Editing a minibinder against a Helicobacter restriction subunit

The target was restriction endonuclease subunit S from Helicobacter turcicus, possibly just one domain of it. The site combined a largely hydrophobic helical surface with neighbouring polar loops, strands and the N-terminal segment. All structures and binding effects here were a model's predictions, presumably sensible estimates, and none was measured.

Target sequence: MEIFKIGDLFEISTTKKKFNANEIKFGGSYPYVARGDKNNGIRGYIDEDMQFLNSAHTISFGQDTATMFYQNKPYFTGDKIKVMSLKNGNLNRVNASFLIAVMRKSFLGFS

Starting binder, 94 residues: QLKKKYNIIAIEIPESLVDEIAELFGPVSLEKDEKFKKLLGDKDVEVLYYRPIPEELIYDPDDPDEKFESAYIGIVKKNGKYYLVNLSIPLVEQ

At the start, the binder's strands lay against target Val94, Asn95, Phe98 and the N-terminus, while a binder loop gathered around target Arg93. Each mutant carried edits to the binder and was compared with the reference, the best design up to that point.

Ile9→Val with Tyr83→Phe was predicted to weaken binding. Ile9, in the first strand, had rested on target Asn95, Phe98 and Leu99, but in the mutant's different pose valine only grazed target Asn90, Asn92 and Asn95. In the fourth strand, position 83 lost its contact with target Ile3. Each edit trimmed a side chain, and either could have loosened the fit.

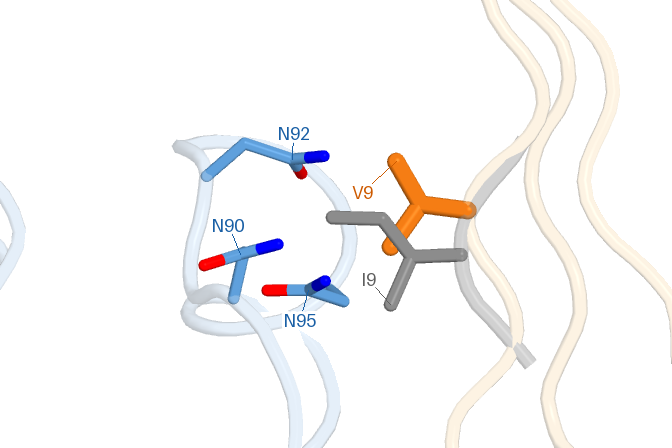
Ile9→Val near target Asn90, Asn92 and Asn95, with the old binder laid onto the new pose, the old side chain gray, the new one orange and target residues blue. In every panel, a dashed line is a polar contact in that particular model; the text follows the consensus of the predictions, so the two can differ.

Glu66→Asp with Ser88→Leu brought a large predicted loss, and the complex could not be modelled with confidence. Loop residue Glu66 had hydrogen-bonded to target Tyr70 and held target Arg93 by a salt bridge and backbone hydrogen bonds. Ser88, in the fourth strand, had hydrogen-bonded to target Asn92. Aspartate has less reach and leucine has no hydroxyl, so both were plausible causes.

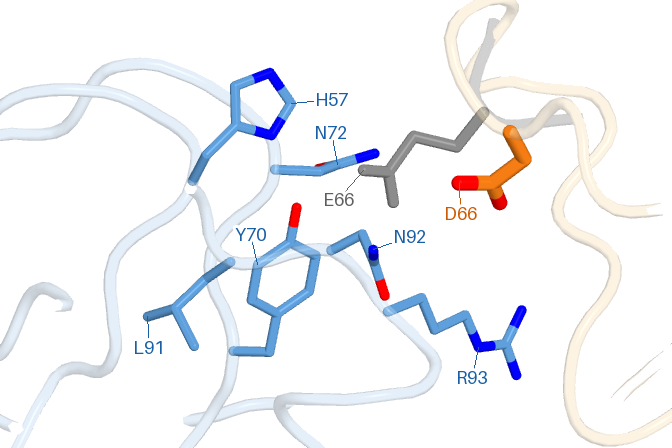
Glu66→Asp among target His57, Tyr70, Asn72, Asn92 and Arg93.

With Phe68→Trp and Lys78→Glu, predicted affinity decreased sharply, and no reliable pose emerged. Phe68, in the same loop as Glu66, had lain against target Asn92, Arg93 and Val94, where a larger ring may not fit. Lys78, in the third strand, had only brushed target Met1, though its charge reversal could also have mattered.

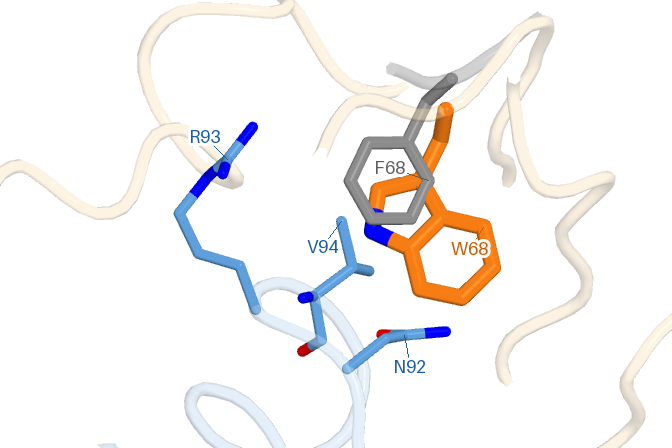
Phe68→Trp near target Asn92, Arg93 and Val94, with the mutant laid onto the earlier pose.

Lys35→Glu with Ile73→Asp gave a predicted gain. Position 35, in the second helix, had no lasting target contact before or after. Position 73, in the third strand, gave up its packing on target Phe98, while binder Leu24 gained contact with target Phe107. Exchanging a hydrophobic contact for a charge would usually be costly, so the contacts did not readily explain the gain, and neither edit could be credited alone. This mutant became the reference.

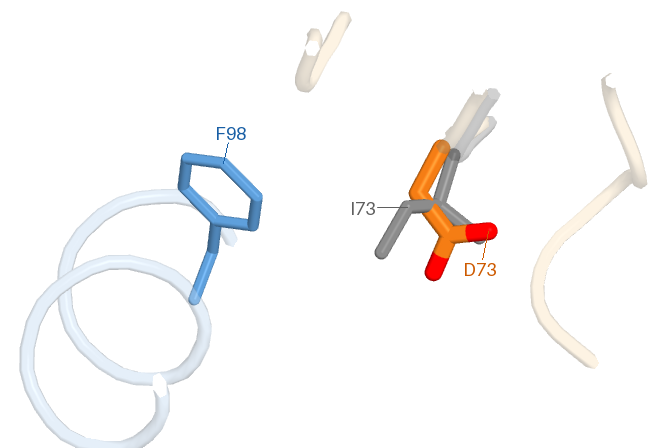
Ile73→Asp beside target Phe98.

Ser88→Asn was inferior by the score. Asparagine kept both the hydrogen bond to target Asn92 and the packing on target Val94. Some contacts appeared elsewhere, but binder Ile9 came off target Phe98. The larger side chain may have nudged the sheet, suggesting that size mattered here as well as hydrogen bonding.

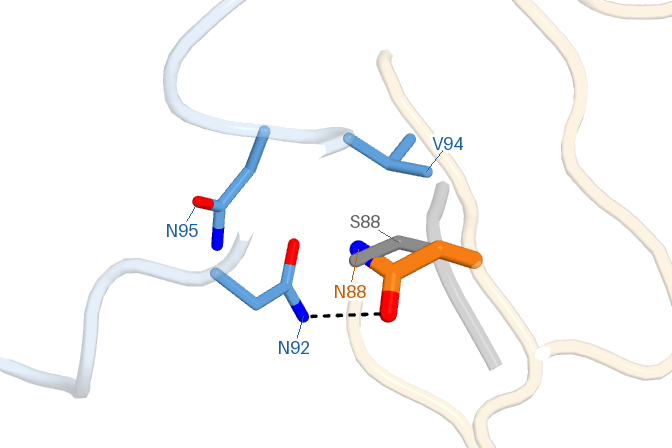
Ser88→Asn beside target Asn92, Val94 and Asn95.

Val85→Thr lowered predicted affinity. Both side chains at this fourth-strand position only skimmed target Met1 and Phe98, but binder Leu24 lost target Phe107. Threonine has nearly the shape of valine, so the added polarity may have disturbed the binder's own packing.

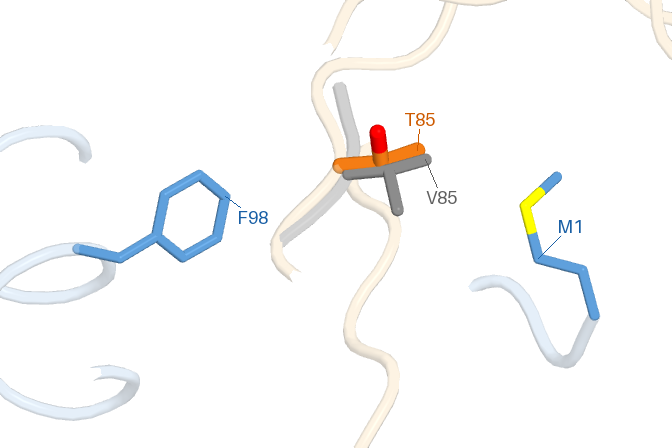
Val85→Thr near target Met1 and Phe98.

Ala10→Met with Asp42→Gln produced a predicted loss. Ala10, in the first strand, had sat against target Met1 and Ile3 and made a backbone hydrogen bond with target Phe4. Methionine kept none of this, perhaps because it was too long for the space, and loop position 42 lost a faint touch on target Met1. The binder also released target Ile3 from Tyr83 and target Phe107 from Leu24, while picking up other contacts, including target Val94 through Ile53.

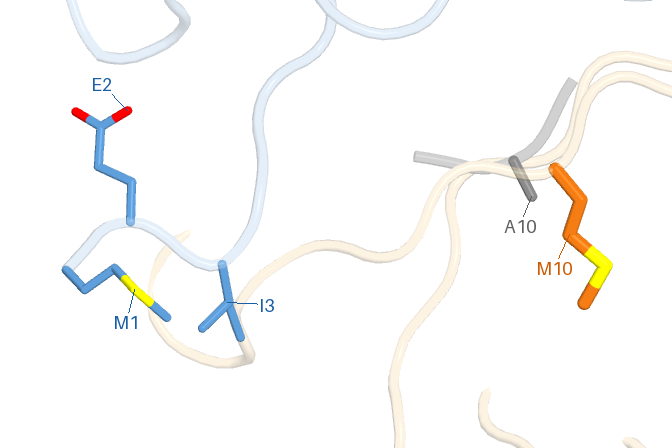
Ala10→Met near target Met1, Glu2 and Ile3.

Leu24→Val with Asn86→Gln was predicted to weaken binding greatly, leaving no trustworthy pose. Leu24, in the first helix, had met target Phe107, and Asn86, in the fourth strand, had met target Phe98. Shortening one side chain or lengthening the other might have spoiled the fit against these rings.

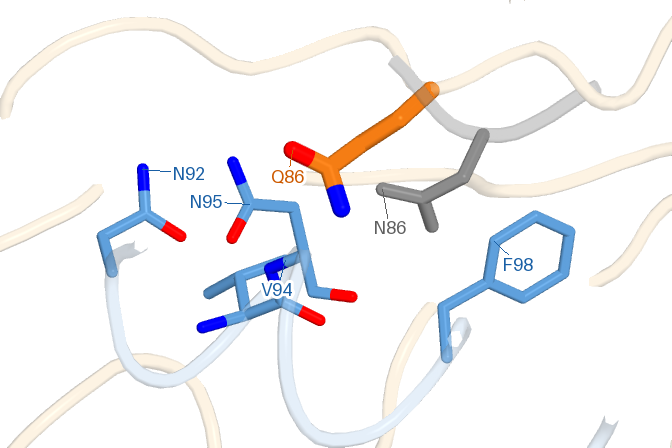
Asn86→Gln near target Asn92, Val94, Asn95 and Phe98.

Phe68→Asn alone caused a large predicted loss. The small polar side chain retained none of the ring's contacts with target Asn92, Arg93 and Val94. The pose shifted, taking binder Ile9 and Ile11 off target Phe98 and bringing binder Leu17 and Glu20 to target Lys105. The phenyl ring therefore seemed to help position the whole binder.

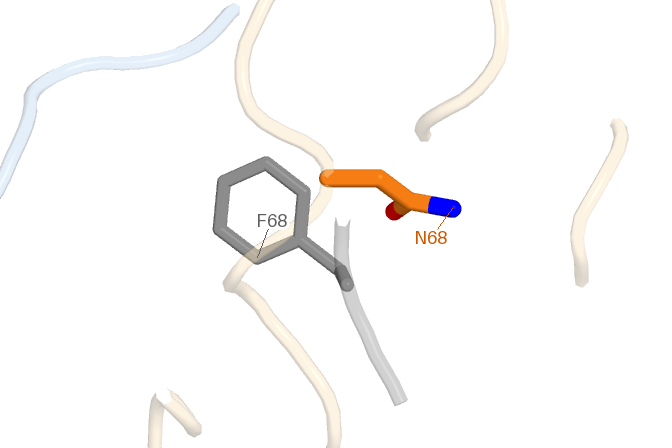
Phe68→Asn, with the old binder laid onto the new pose and no target residue near enough to draw.

Ile8→Lys was far inferior by the score. Ile8, in the first strand, had made only glancing contact with target Met1 and Glu2, and lysine made no steady contact. More telling were the losses elsewhere: binder Ala10 left target Ile3, Leu24 left target Phe107, and Phe68 left target Arg93. Although other contacts formed, this suggested that isoleucine had supported the binder's shape.

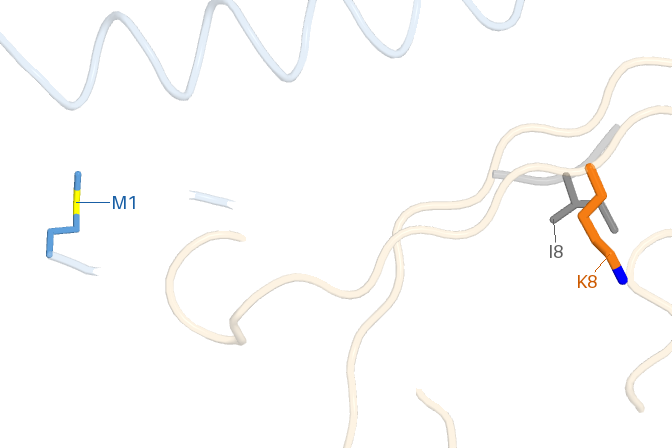
Ile8→Lys near target Met1.

For Ile8→Gly, predicted affinity decreased steeply. Glycine also lost the light touch on the target's N-terminus. Binder Leu24 and Phe68 shed the same contacts as with lysine, and Ile9 left target Phe98. Since a charged side chain and no side chain fared alike, the likely common cause was the removal of a hydrophobic, strand-favoring residue.

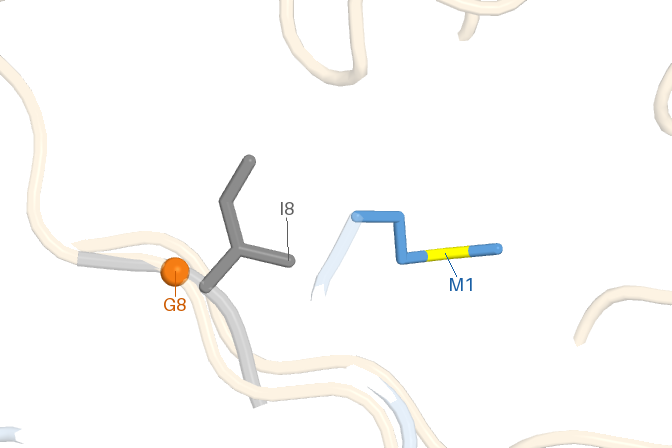
Ile8→Gly near target Met1.

Leu24→Trp with Val85→Ser led to a predicted loss. Tryptophan kept target Phe107 and added target Lys105, and binder Ala10 gained a backbone hydrogen bond with target Glu2. Serine retained only a slight touch on target Phe98. The broader contact did not explain the loss. A polar residue at 85 may again have been costly, though the pairing left this unresolved.

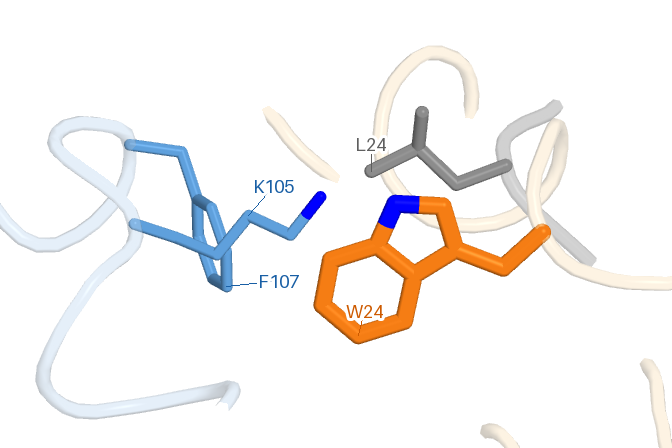
Leu24→Trp beside target Lys105 and Phe107.

Ser16→Glu with Phe68→Tyr was predicted to weaken binding substantially. Position 16, in the first helix, stayed clear of the target. Tyrosine still lay on target Asn92 and Val94, but hydrogen-bonded to the backbone of target Arg93 instead of packing against that residue. Meanwhile, binder Asp63 lost its salt bridge and Glu66 a backbone hydrogen bond to that arginine. The hydroxyl may have disrupted the loop's network, although the edit at 16 could not be ruled out.

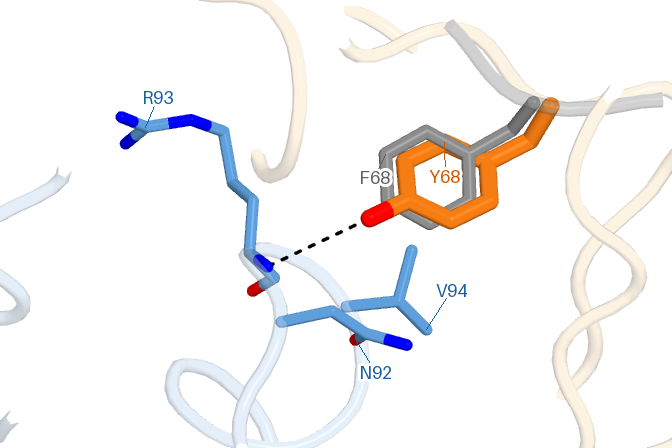
Phe68→Tyr beside target Asn92, Arg93 and Val94.

Phe68→Met with Asn86→Tyr resulted in a large predicted loss, with no dependable placement of the binder. Methionine is hydrophobic but lacks the flat ring that had covered target Asn92, Arg93 and Val94. Tyrosine put much more bulk where Asn86 had met target Phe98. Either change could have been responsible.

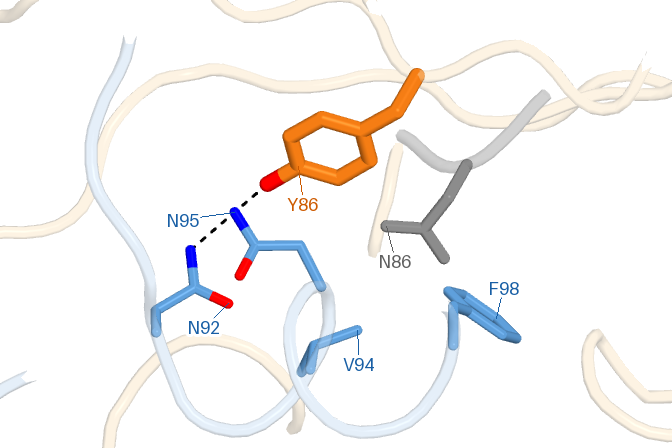
Asn86→Tyr near target Asn92, Val94, Asn95 and Phe98.

Pro90→Glu was predicted to strengthen binding. Both residues at this fourth-strand position made only marginal contact with target Asn92, so the contacts offered no explanation. Replacing proline restores a backbone NH and may have eased the strand's geometry, and an added negative charge may have suited the region near target Arg93. This mutant became the reference.

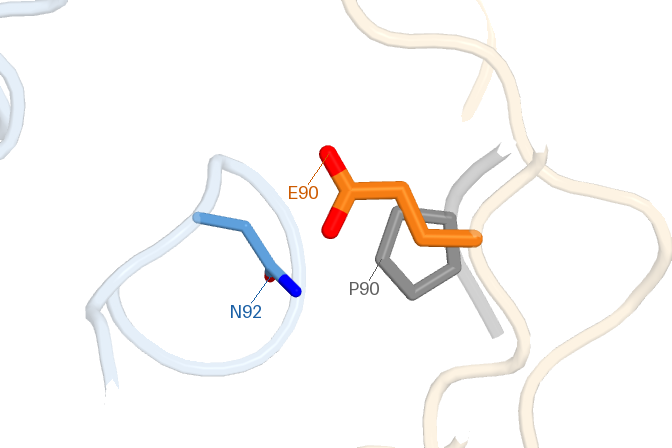
Pro90→Glu near target Asn92.

Ile11→Gln with Ile53→Val left predicted affinity essentially unchanged. Ile11, in the first strand, had contacted target Ile6, Leu9 and Phe98, of which glutamine kept only Leu9. Loop position 53 moved from grazing target Val94 to resting on it. As the pose shifted, binder Ile9 and Asn86 left target Phe98 and Ile58 left target Val94, while binder Ile21 reached target Val102 and Glu23 formed a salt bridge with target Lys105. These changes may have offset one another, and the reference was retained.

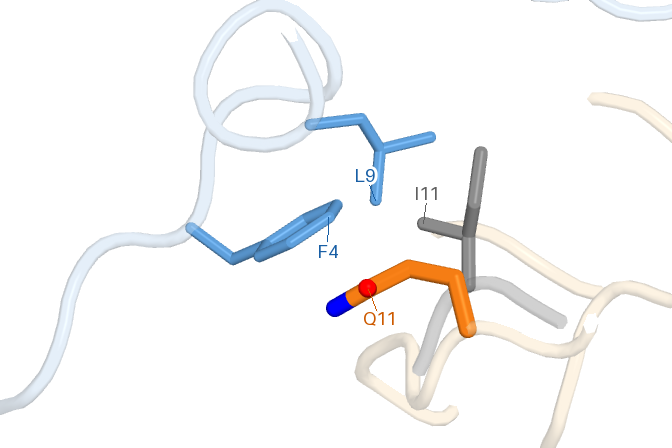
Ile11→Gln near target Phe4 and Leu9, with the old binder laid onto the new pose.

The best design overall carried Lys35→Glu, Ile73→Asp and Pro90→Glu. It was superior to the start by the score, and its interface was modelled with confidence.

Final binder: QLKKKYNIIAIEIPESLVDEIAELFGPVSLEKDEEFKKLLGDKDVEVLYYRPIPEELIYDPDDPDEKFESAYDGIVKKNGKYYLVNLSIELVEQ

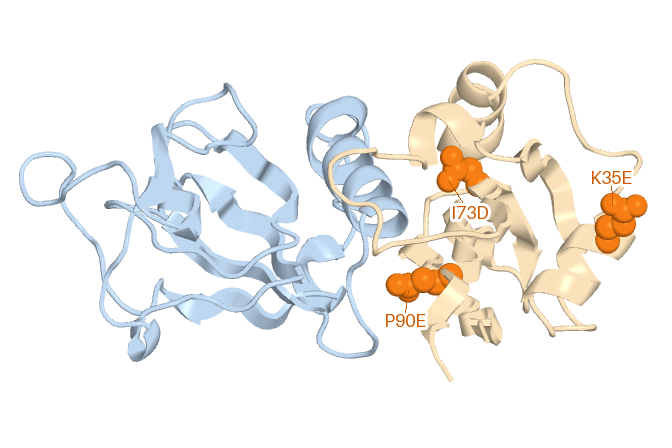
The final complex, with the target pale blue, the binder pale orange and side chains that differ from the start shown as orange spheres.

The predictions favored a binder that gripped two neighbouring features. Around target Arg93, binder Asp63 and Glu66 supplied acidic side chains for salt bridges and for hydrogen bonds to target Asn72, His57 and Tyr70, with support from binder Ile58 and Asp60. Phenylalanine was preferred at 68, and a small hydrogen-bonding serine at 88, both against target Asn92 and Val94. On the hydrophobic surface, binder Ile9, Ile11, Leu84 and the compact Asn86 covered target Phe98, although position 11 tolerated glutamine in one paired mutant. Binder Ala71 met target Val94, and Pro14 and Leu17 met target Phe4.

Beyond these contacts, the predictions favored hydrophobic, branched residues at binder positions 8 and 85, glutamate over proline at 90, and acidic residues at 35 and 73 as a pair. They argued against replacing Phe68, enlarging Ser88, or making positions 8 and 85 polar. On the weaker evidence of paired edits, they also discouraged shortening Ile9 or Glu66 and adding bulk at Ala10 or Asn86.